Reading a nanobody interface with a bacterial toxin

The target is a bacterial RelE/ParE family toxin from a type II toxin-antitoxin system.

Target sequence: MIRSYRDRQARRIAERRRVRKFPEDIQIRAQIKLMILNNAKSLEDLRKPPGNRLEALTGDRTGQHSIRINDQWRICFVWSGEDAYDVEIVDYH

Starting nanobody, numbered sequentially along the chain: EVQLVESGGGVVQPGGSLRLSCAASGFTSSILGMYWYRQAAGIERELIASILSDGSIWYVDSVKGRFTISRDNSENTMYLQMNSLRAEDTGLYYCAAFVDDRSSDDYMEEYWGQGTLVTVSS

Predicted complex (target, then binder):
Amino acid sequence: MIRSYRDRQARRIAERRRVRKFPEDIQIRAQIKLMILNNAKSLEDLRKPPGNRLEALTGDRTGQHSIRINDQWRICFVWSGEDAYDVEIVDYH
Amino acid sequence: EVQLVESGGGVVQPGGSLRLSCAASGFTSSILGMYWYRQAAGIERELIASILSDGSIWYVDSVKGRFTISRDNSENTMYLQMNSLRAEDTGLYYCAAFVDDRSSDDYMEEYWGQGTLVTVSS
């Protein structure tokens, strides 16, 4: 379950409020990926669908994981227990 | 063969009602979300309602209380009940579906219908 957001835009998309500054095509994909993240009970649940490409992050983001929205955009989060924290939508270009 | 087919559009007076349908066929993967958009002449396409696979529903503020989205999973059909229609509701209404694409490396596939025209005129 998602317990916190790092940015307000990710929270607004999860609440299905329109965020004008994000590309329209990624907002819908992000909504669906946030739904999957919120319903997950373990990191293993996030390996499905395989398009999530669950990844443990390194460097400045050590301690975080990501799932993909598309080739460019990811959802980053900290996983603890059965919950996701500091959920953020990140441009990986 | 994957198809989304909208129906139920037409001409109504202000205050009238219409029920739009979006029939999905040929899908072999799970539909993760279904969406209604509308497009008035000369304006960008606007998302107006959604229903996700967990049953959660959303409406844009301008249609809240007047429009109701629903989905019949046994028939793979989404509906939009449109009540208290106004002139500003005039436009081409599209449905879209986002599907878990297990044959693609990483991404959801999006499918669109051809649209059904709604005209509200006094």

All structures and binding effects here are computed predictions, and none has been checked by experiment.

What happens with Leu52→Trp in the binder's CDR2, where leucine rests against the target's Arg16 and Met35? The substitution is predicted to be very harmful. The mutant finds no reliable binding position, probably because tryptophan is too bulky here.

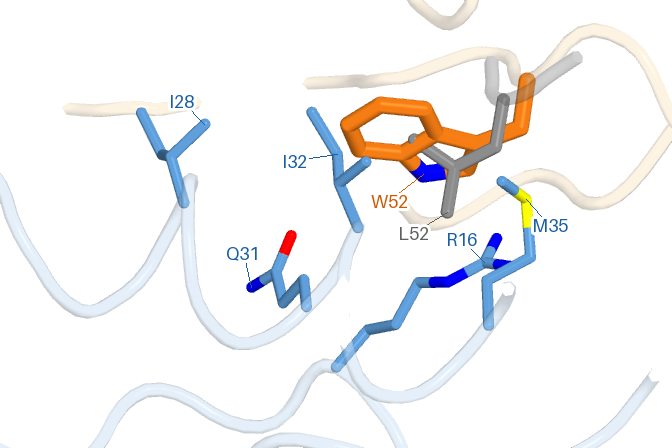
Leu52→Trp overlaid on the earlier pose, with the old side chain gray, the new one orange, and target residues including Arg16 and Met35 blue. Throughout, dashed lines are the polar contacts of just the one model drawn; some don't hold up in repeat predictions, and the text doesn't count them.

In CDR3, Phe98 contacts the target's Ile28 and Ile32, while Asp105 grazes its Gly51 and Arg53. How do Phe98→Tyr and Asp105→Pro fare together? The pair is predicted to be helpful and is carried forward. Tyr98 keeps both isoleucine contacts, Pro105 brushes target Asp71, and binder Ser50, Arg102 and Tyr107 gain contacts. Proline may steady the loop, though either substitution could be responsible.

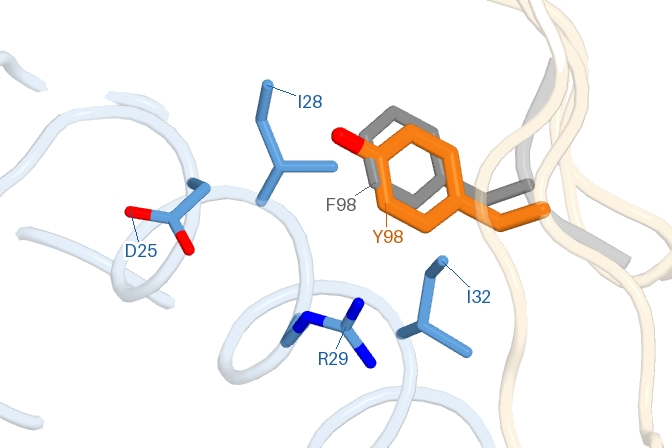
Phe98→Tyr beside target Asp25, Ile28, Arg29 and Ile32.

What about Asp100→Trp with Met108→Tyr, when the aspartate touches target Pro49 and the methionine lies against target Arg29, Ile32 and Lys33? Great harm is predicted. No dependable complex emerges, suggesting that at least one ring does not fit.

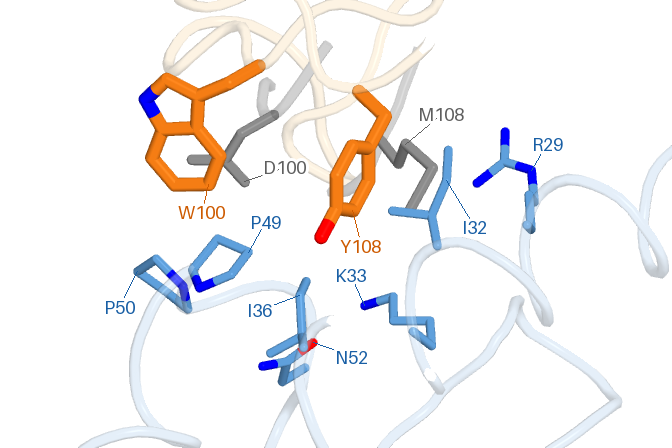
Asp100→Trp and Met108→Tyr with target residues including Arg29, Ile32 and Pro49.

How does Leu52→Phe suit the leucine's place against target Arg16 and Met35? It is predicted to be very harmful. The ring keeps both neighbors and adds target Gln31 and Ile32, so lost contacts are no explanation. As with tryptophan, crowding is plausible.

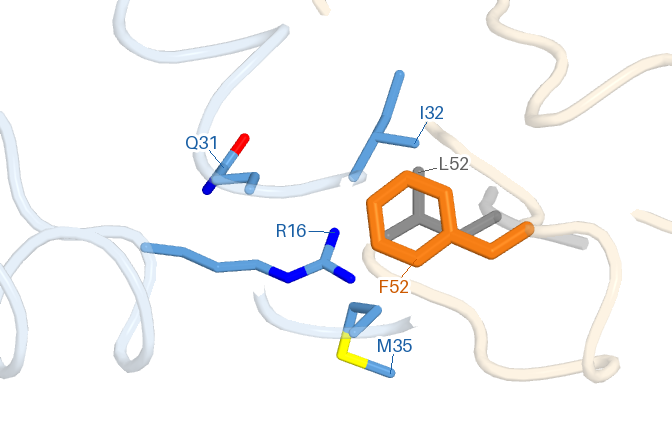
Leu52→Phe among target Arg16, Gln31, Ile32 and Met35.

Binder Met108 lies along a target helix and hydrogen-bonds through its backbone to Arg29 there. What does Met108→Asp do? The predicted effect is severely harmful. Asp108 makes no lasting contact, the binder shifts, and its Tyr98 leaves target Ile28. A short, charged side chain probably cannot replace methionine's nonpolar packing.

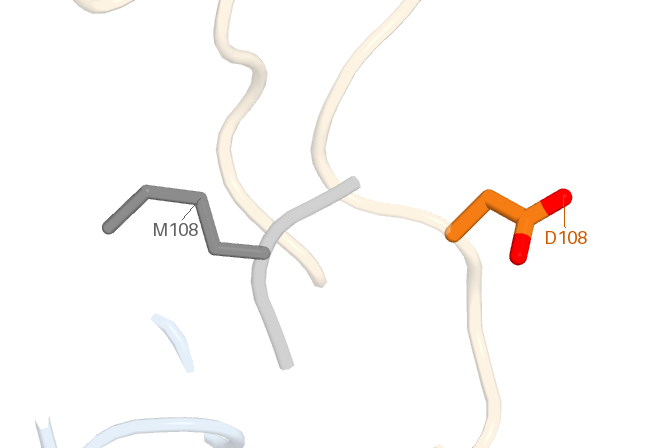
Met108→Asp, with the earlier binder overlaid on the new pose.

Binder Asp100 sits against target Pro49, so what follows from Asp100→Phe? This is predicted to be harmful. The ring still meets Pro49, but binder Arg102 and Tyr107 lose their packing against target Pro50 and Arg53, hinting that bulk here disturbs the rest of CDR3.

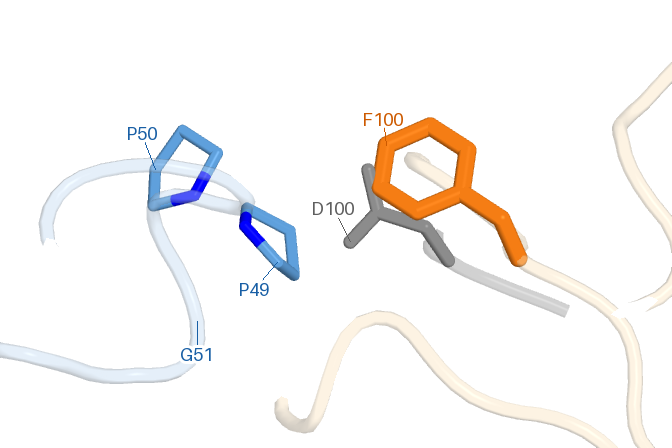
Asp100→Phe beside target Pro49, Pro50 and Gly51.

In CDR2, Asp54 touches target Met35 and hydrogen-bonds to target Asn39, while Trp58 lies against target Arg16 and bonds to its backbone. What comes of Asp54→Asn with Trp58→Asp? The combination is predicted to be harmful. Both positions keep their packing partners but lose their hydrogen bonds, and either loss could matter.

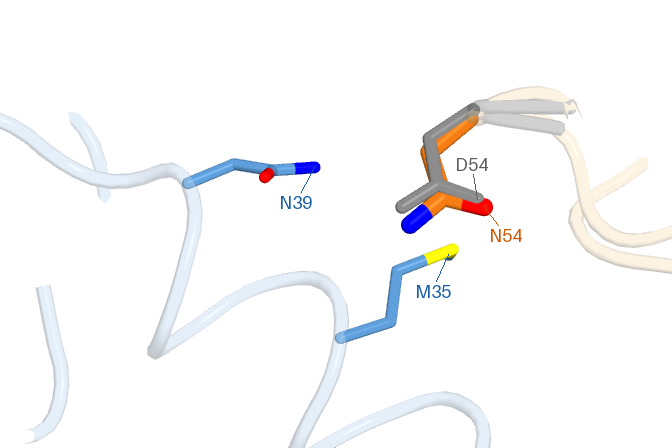
Asp54→Asn near target Met35 and Asn39.

Binder Tyr98 covers target Ile28 and Ile32, and binder Tyr107 meets target Pro50, Gly51 and Arg53. How do Tyr98→Val and Tyr107→Gly compare with the best design so far? They are predicted to be harmful. Val98 reaches only Ile32, and Gly107 hardly meets the target, so reduced packing at either site may be the cause.

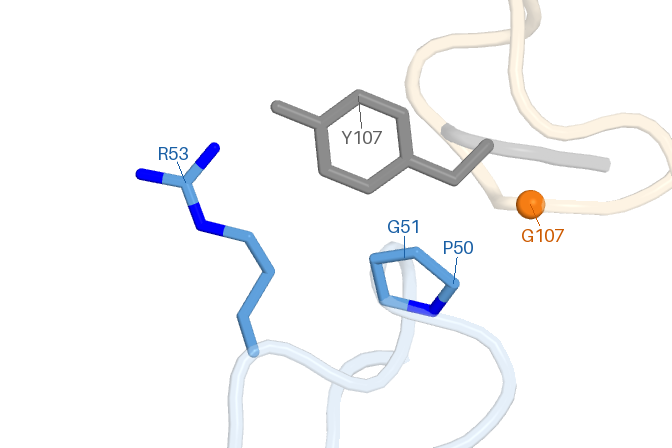
Tyr107→Gly beside target Pro50, Gly51 and Arg53.

What if Tyr35→Ala replaces a CDR1 ring lying on target Ile28 and Ile32, while Ser56→Asp replaces a serine hydrogen-bonded to target Arg16? Harm is predicted. Asp56 forms a salt bridge with Arg16, but Ala35 only skims Ile28, and binder Ser50 and Leu52 lose hold of Arg16. The bridge apparently cannot repay those losses.

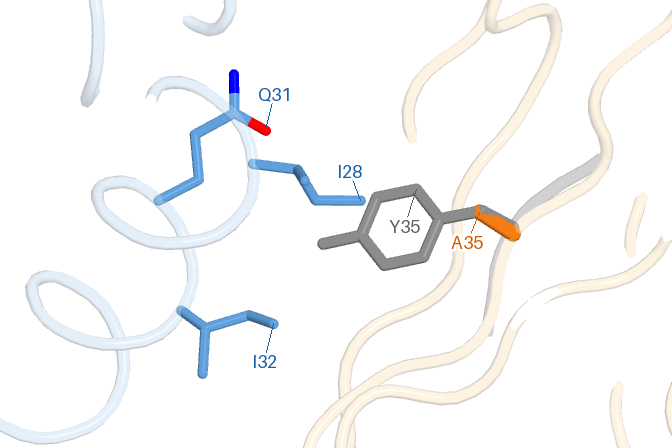
Tyr35→Ala near target Ile28, Gln31 and Ile32.

What does Tyr98→Val do alone, at the ring's seat on target Ile28 and Ile32? It is predicted to be harmful by itself. The Ile28 contact goes, as does packing by binder Asp100, Arg102 and Tyr107. Valine seems too short to span both isoleucines.

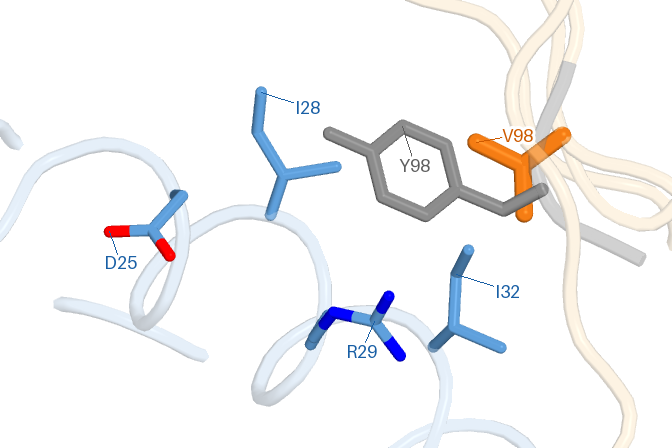
Tyr98→Val with target Asp25, Ile28, Arg29 and Ile32.

Binder Arg102 and Tyr107 both touch target Pro50, and the tyrosine also hydrogen-bonds to target Arg53. What results from Arg102→Pro with Tyr107→Gly? Predicted to be helpful, both substitutions join the best design so far. Pro102 keeps the Pro50 contact, and the binder's backbone at 102, 104, 105 and 106 gains hydrogen bonds to target Arg53, Arg68, Asp71 and Arg29, respectively. Rigid proline and flexible glycine may reshape the loop together, although their shares cannot be separated.

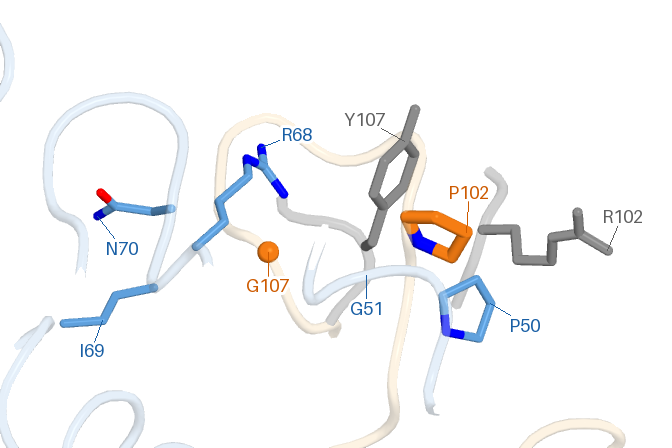
Arg102→Pro and Tyr107→Gly near target Pro50, Arg68 and Asn70, with the earlier binder overlaid on the new pose.

With this loop in place, binder Tyr98 contacts target Ile28, Arg29 and Ile32. How does Tyr98→Val fare now? Again it is predicted to be harmful. Valine retains only Ile32, and three of the new backbone bonds disappear, suggesting that the ring also helps position the loop.

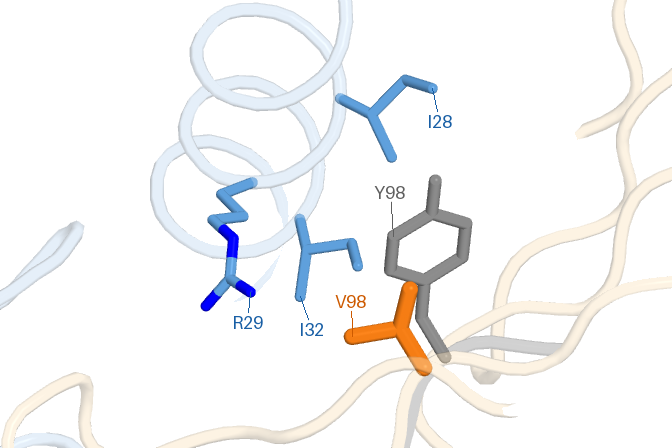
Tyr98→Val beside target Ile28, Arg29 and Ile32.

What about Tyr35→Met with Gly107→Arg, where the tyrosine rests on target Ile28 and Ile32 and the glycine skirts target Arg68 through Asn70? These are predicted to be very harmful. Met35 keeps only Ile28, Arg107 reaches target Pro50 and Gly51, and the binder shifts. Binder Asp100 and Pro102 lose contacts with that same stretch, so arginine may displace them, though losing the ring could also count.

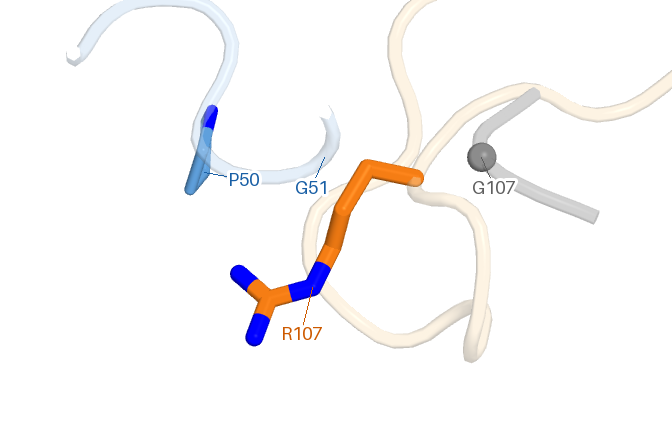
Gly107→Arg near target Pro50 and Gly51, with the earlier binder overlaid on the new pose.

Binder Gly33 just reaches target Ile32, which is also part of the surface under binder Met108. What is the effect of Gly33→Arg with Met108→Val? It is predicted to be severely harmful, with no trustworthy bound arrangement. Arginine may lack room, branched valine may lack reach, or both.

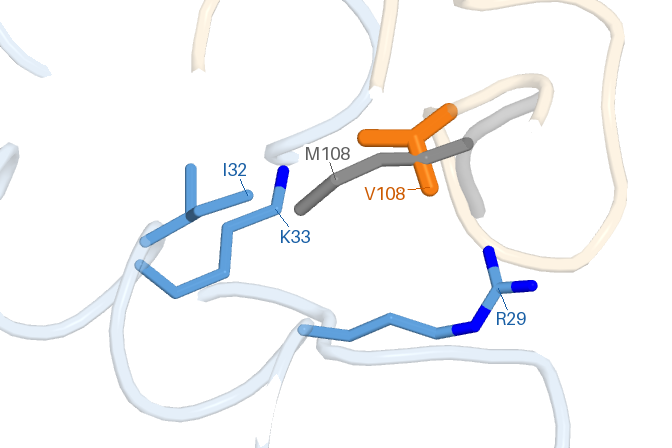
Met108→Val overlaid on the earlier pose, with target Arg29, Ile32 and Lys33.

Binder Ile57 grazes target Arg16, while binder Asp100 touches target Pro49 and now hydrogen-bonds to the backbone of target Gly51. How do Ile57→Thr and Asp100→Glu perform? The pair is predicted to be harmful. Thr57 stays peripheral, while Glu100 keeps Pro49 but loses the Gly51 bond, and two other CDR3 hydrogen bonds vanish. Glutamate's extra length is a plausible but unisolated cause.

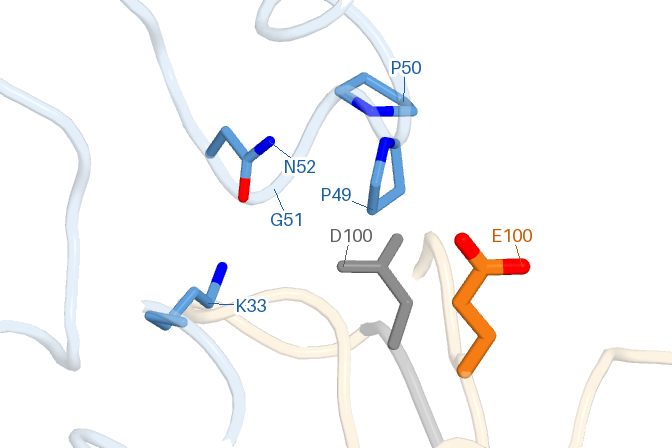
Asp100→Glu near target Lys33, Pro49 and Gly51.

And if Tyr98→Thr accompanies Asp100→Glu, changing both the ring on target Ile28, Arg29 and Ile32 and the aspartate bonded to target Gly51? The predicted harm is large. Thr98 holds only Ile32, Glu100 scarcely reaches target Pro49, and the binder moves, probably because two anchors weaken at once.

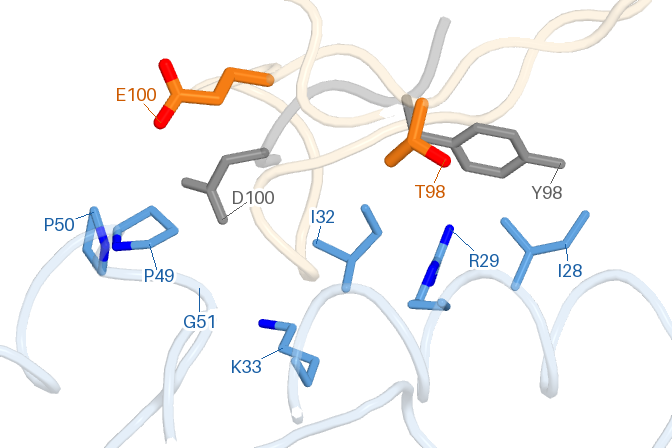
Tyr98→Thr and Asp100→Glu with target residues including Ile28, Ile32 and Pro49.

Near the end of CDR3, Glu110 makes only glancing contact with target Arg29. What does reversing its charge with Glu110→Lys do? This substitution is predicted to be very helpful and is kept. Lys110 merely brushes target Asp25 and Arg29, but binder Tyr37 and Tyr98 gain hydrogen bonds to target Glu24 and Asp25, while a few contacts elsewhere are lost. A positive charge likely suits this acidic patch better than a negative one.

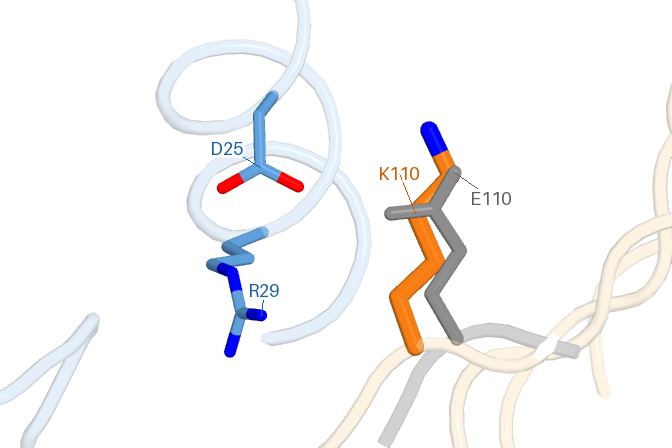
Glu110→Lys beside target Asp25 and Arg29.

Binder Ser56 now only skims target Arg16, so what happens with Ser56→Tyr? It is predicted to be very harmful. Tyrosine settles against Arg16, and the contacts do not explain the penalty.

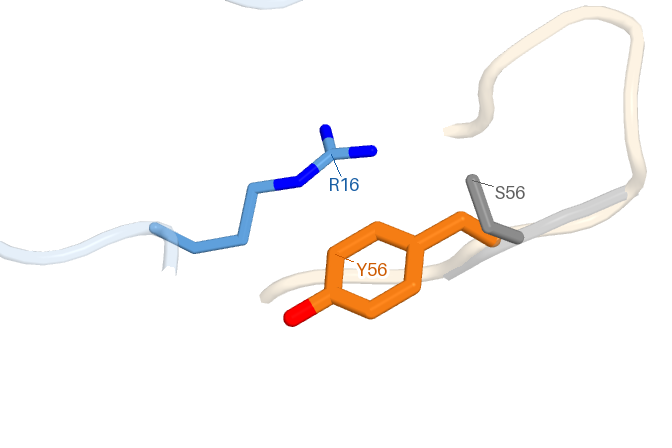
Ser56→Tyr next to target Arg16.

What of Asp54→Glu with Asp100→Ser, where the aspartates hydrogen-bond to target Asn39 and Gly51, respectively? Together they are predicted to be severely harmful. Glu54 still touches target Met35, but both bonds disappear and Ser100 hardly reaches target Pro49. One or both sites may depend on aspartate's exact reach.

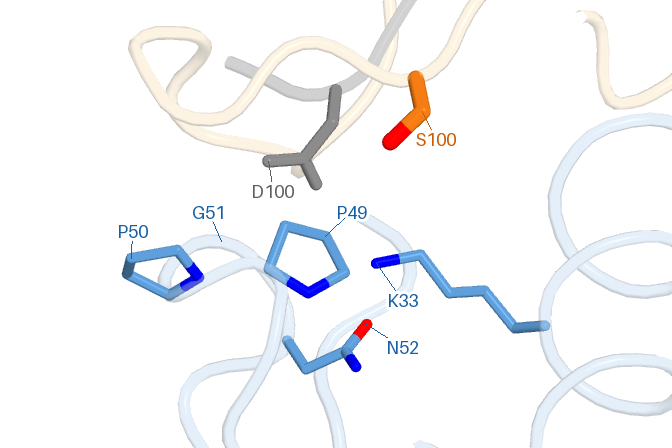
Asp100→Ser near target Lys33, Pro49 and Gly51.

The best design overall carries Phe98→Tyr, Arg102→Pro, Asp105→Pro, Tyr107→Gly and Glu110→Lys, and is predicted to bind far better than the starting nanobody.

Final sequence: EVQLVESGGGVVQPGGSLRLSCAASGFTSSILGMYWYRQAAGIERELIASILSDGSIWYVDSVKGRFTISRDNSENTMYLQMNSLRAEDTGLYYCAAYVDDPSSPDGMEKYWGQGTLVTVSS

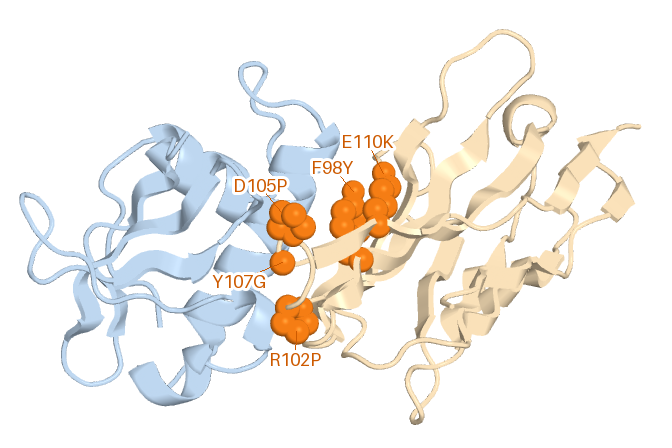
The final complex, with the target pale blue, the binder pale orange, and side chains that differ from the start as orange spheres.

Against this target, the predictions favor a binder that covers the helix bearing Ile28, Arg29, Ile32 and Met35 with well-fitted side chains: an aromatic ring at 98, methionine at 108, leucine at 52 and probably tyrosine at 35. Around that core, they favor aspartate at 100 and probably 54 for hydrogen bonds, and lysine at 110 near the target's acidic Asp25. They also favor a CDR3 with prolines at 102 and 105 and glycine at 107, in which the backbone bonds to target Arg53, although those substitutions appear only in pairs.

The predictions argue against aromatic rings at binder positions 52, 56 and 100, small side chains at 98, and aspartate at 108. An added contact is not enough to recommend a change: a salt bridge from binder Asp106 to target Arg29 is gained repeatedly, each time in a mutant predicted to bind worse.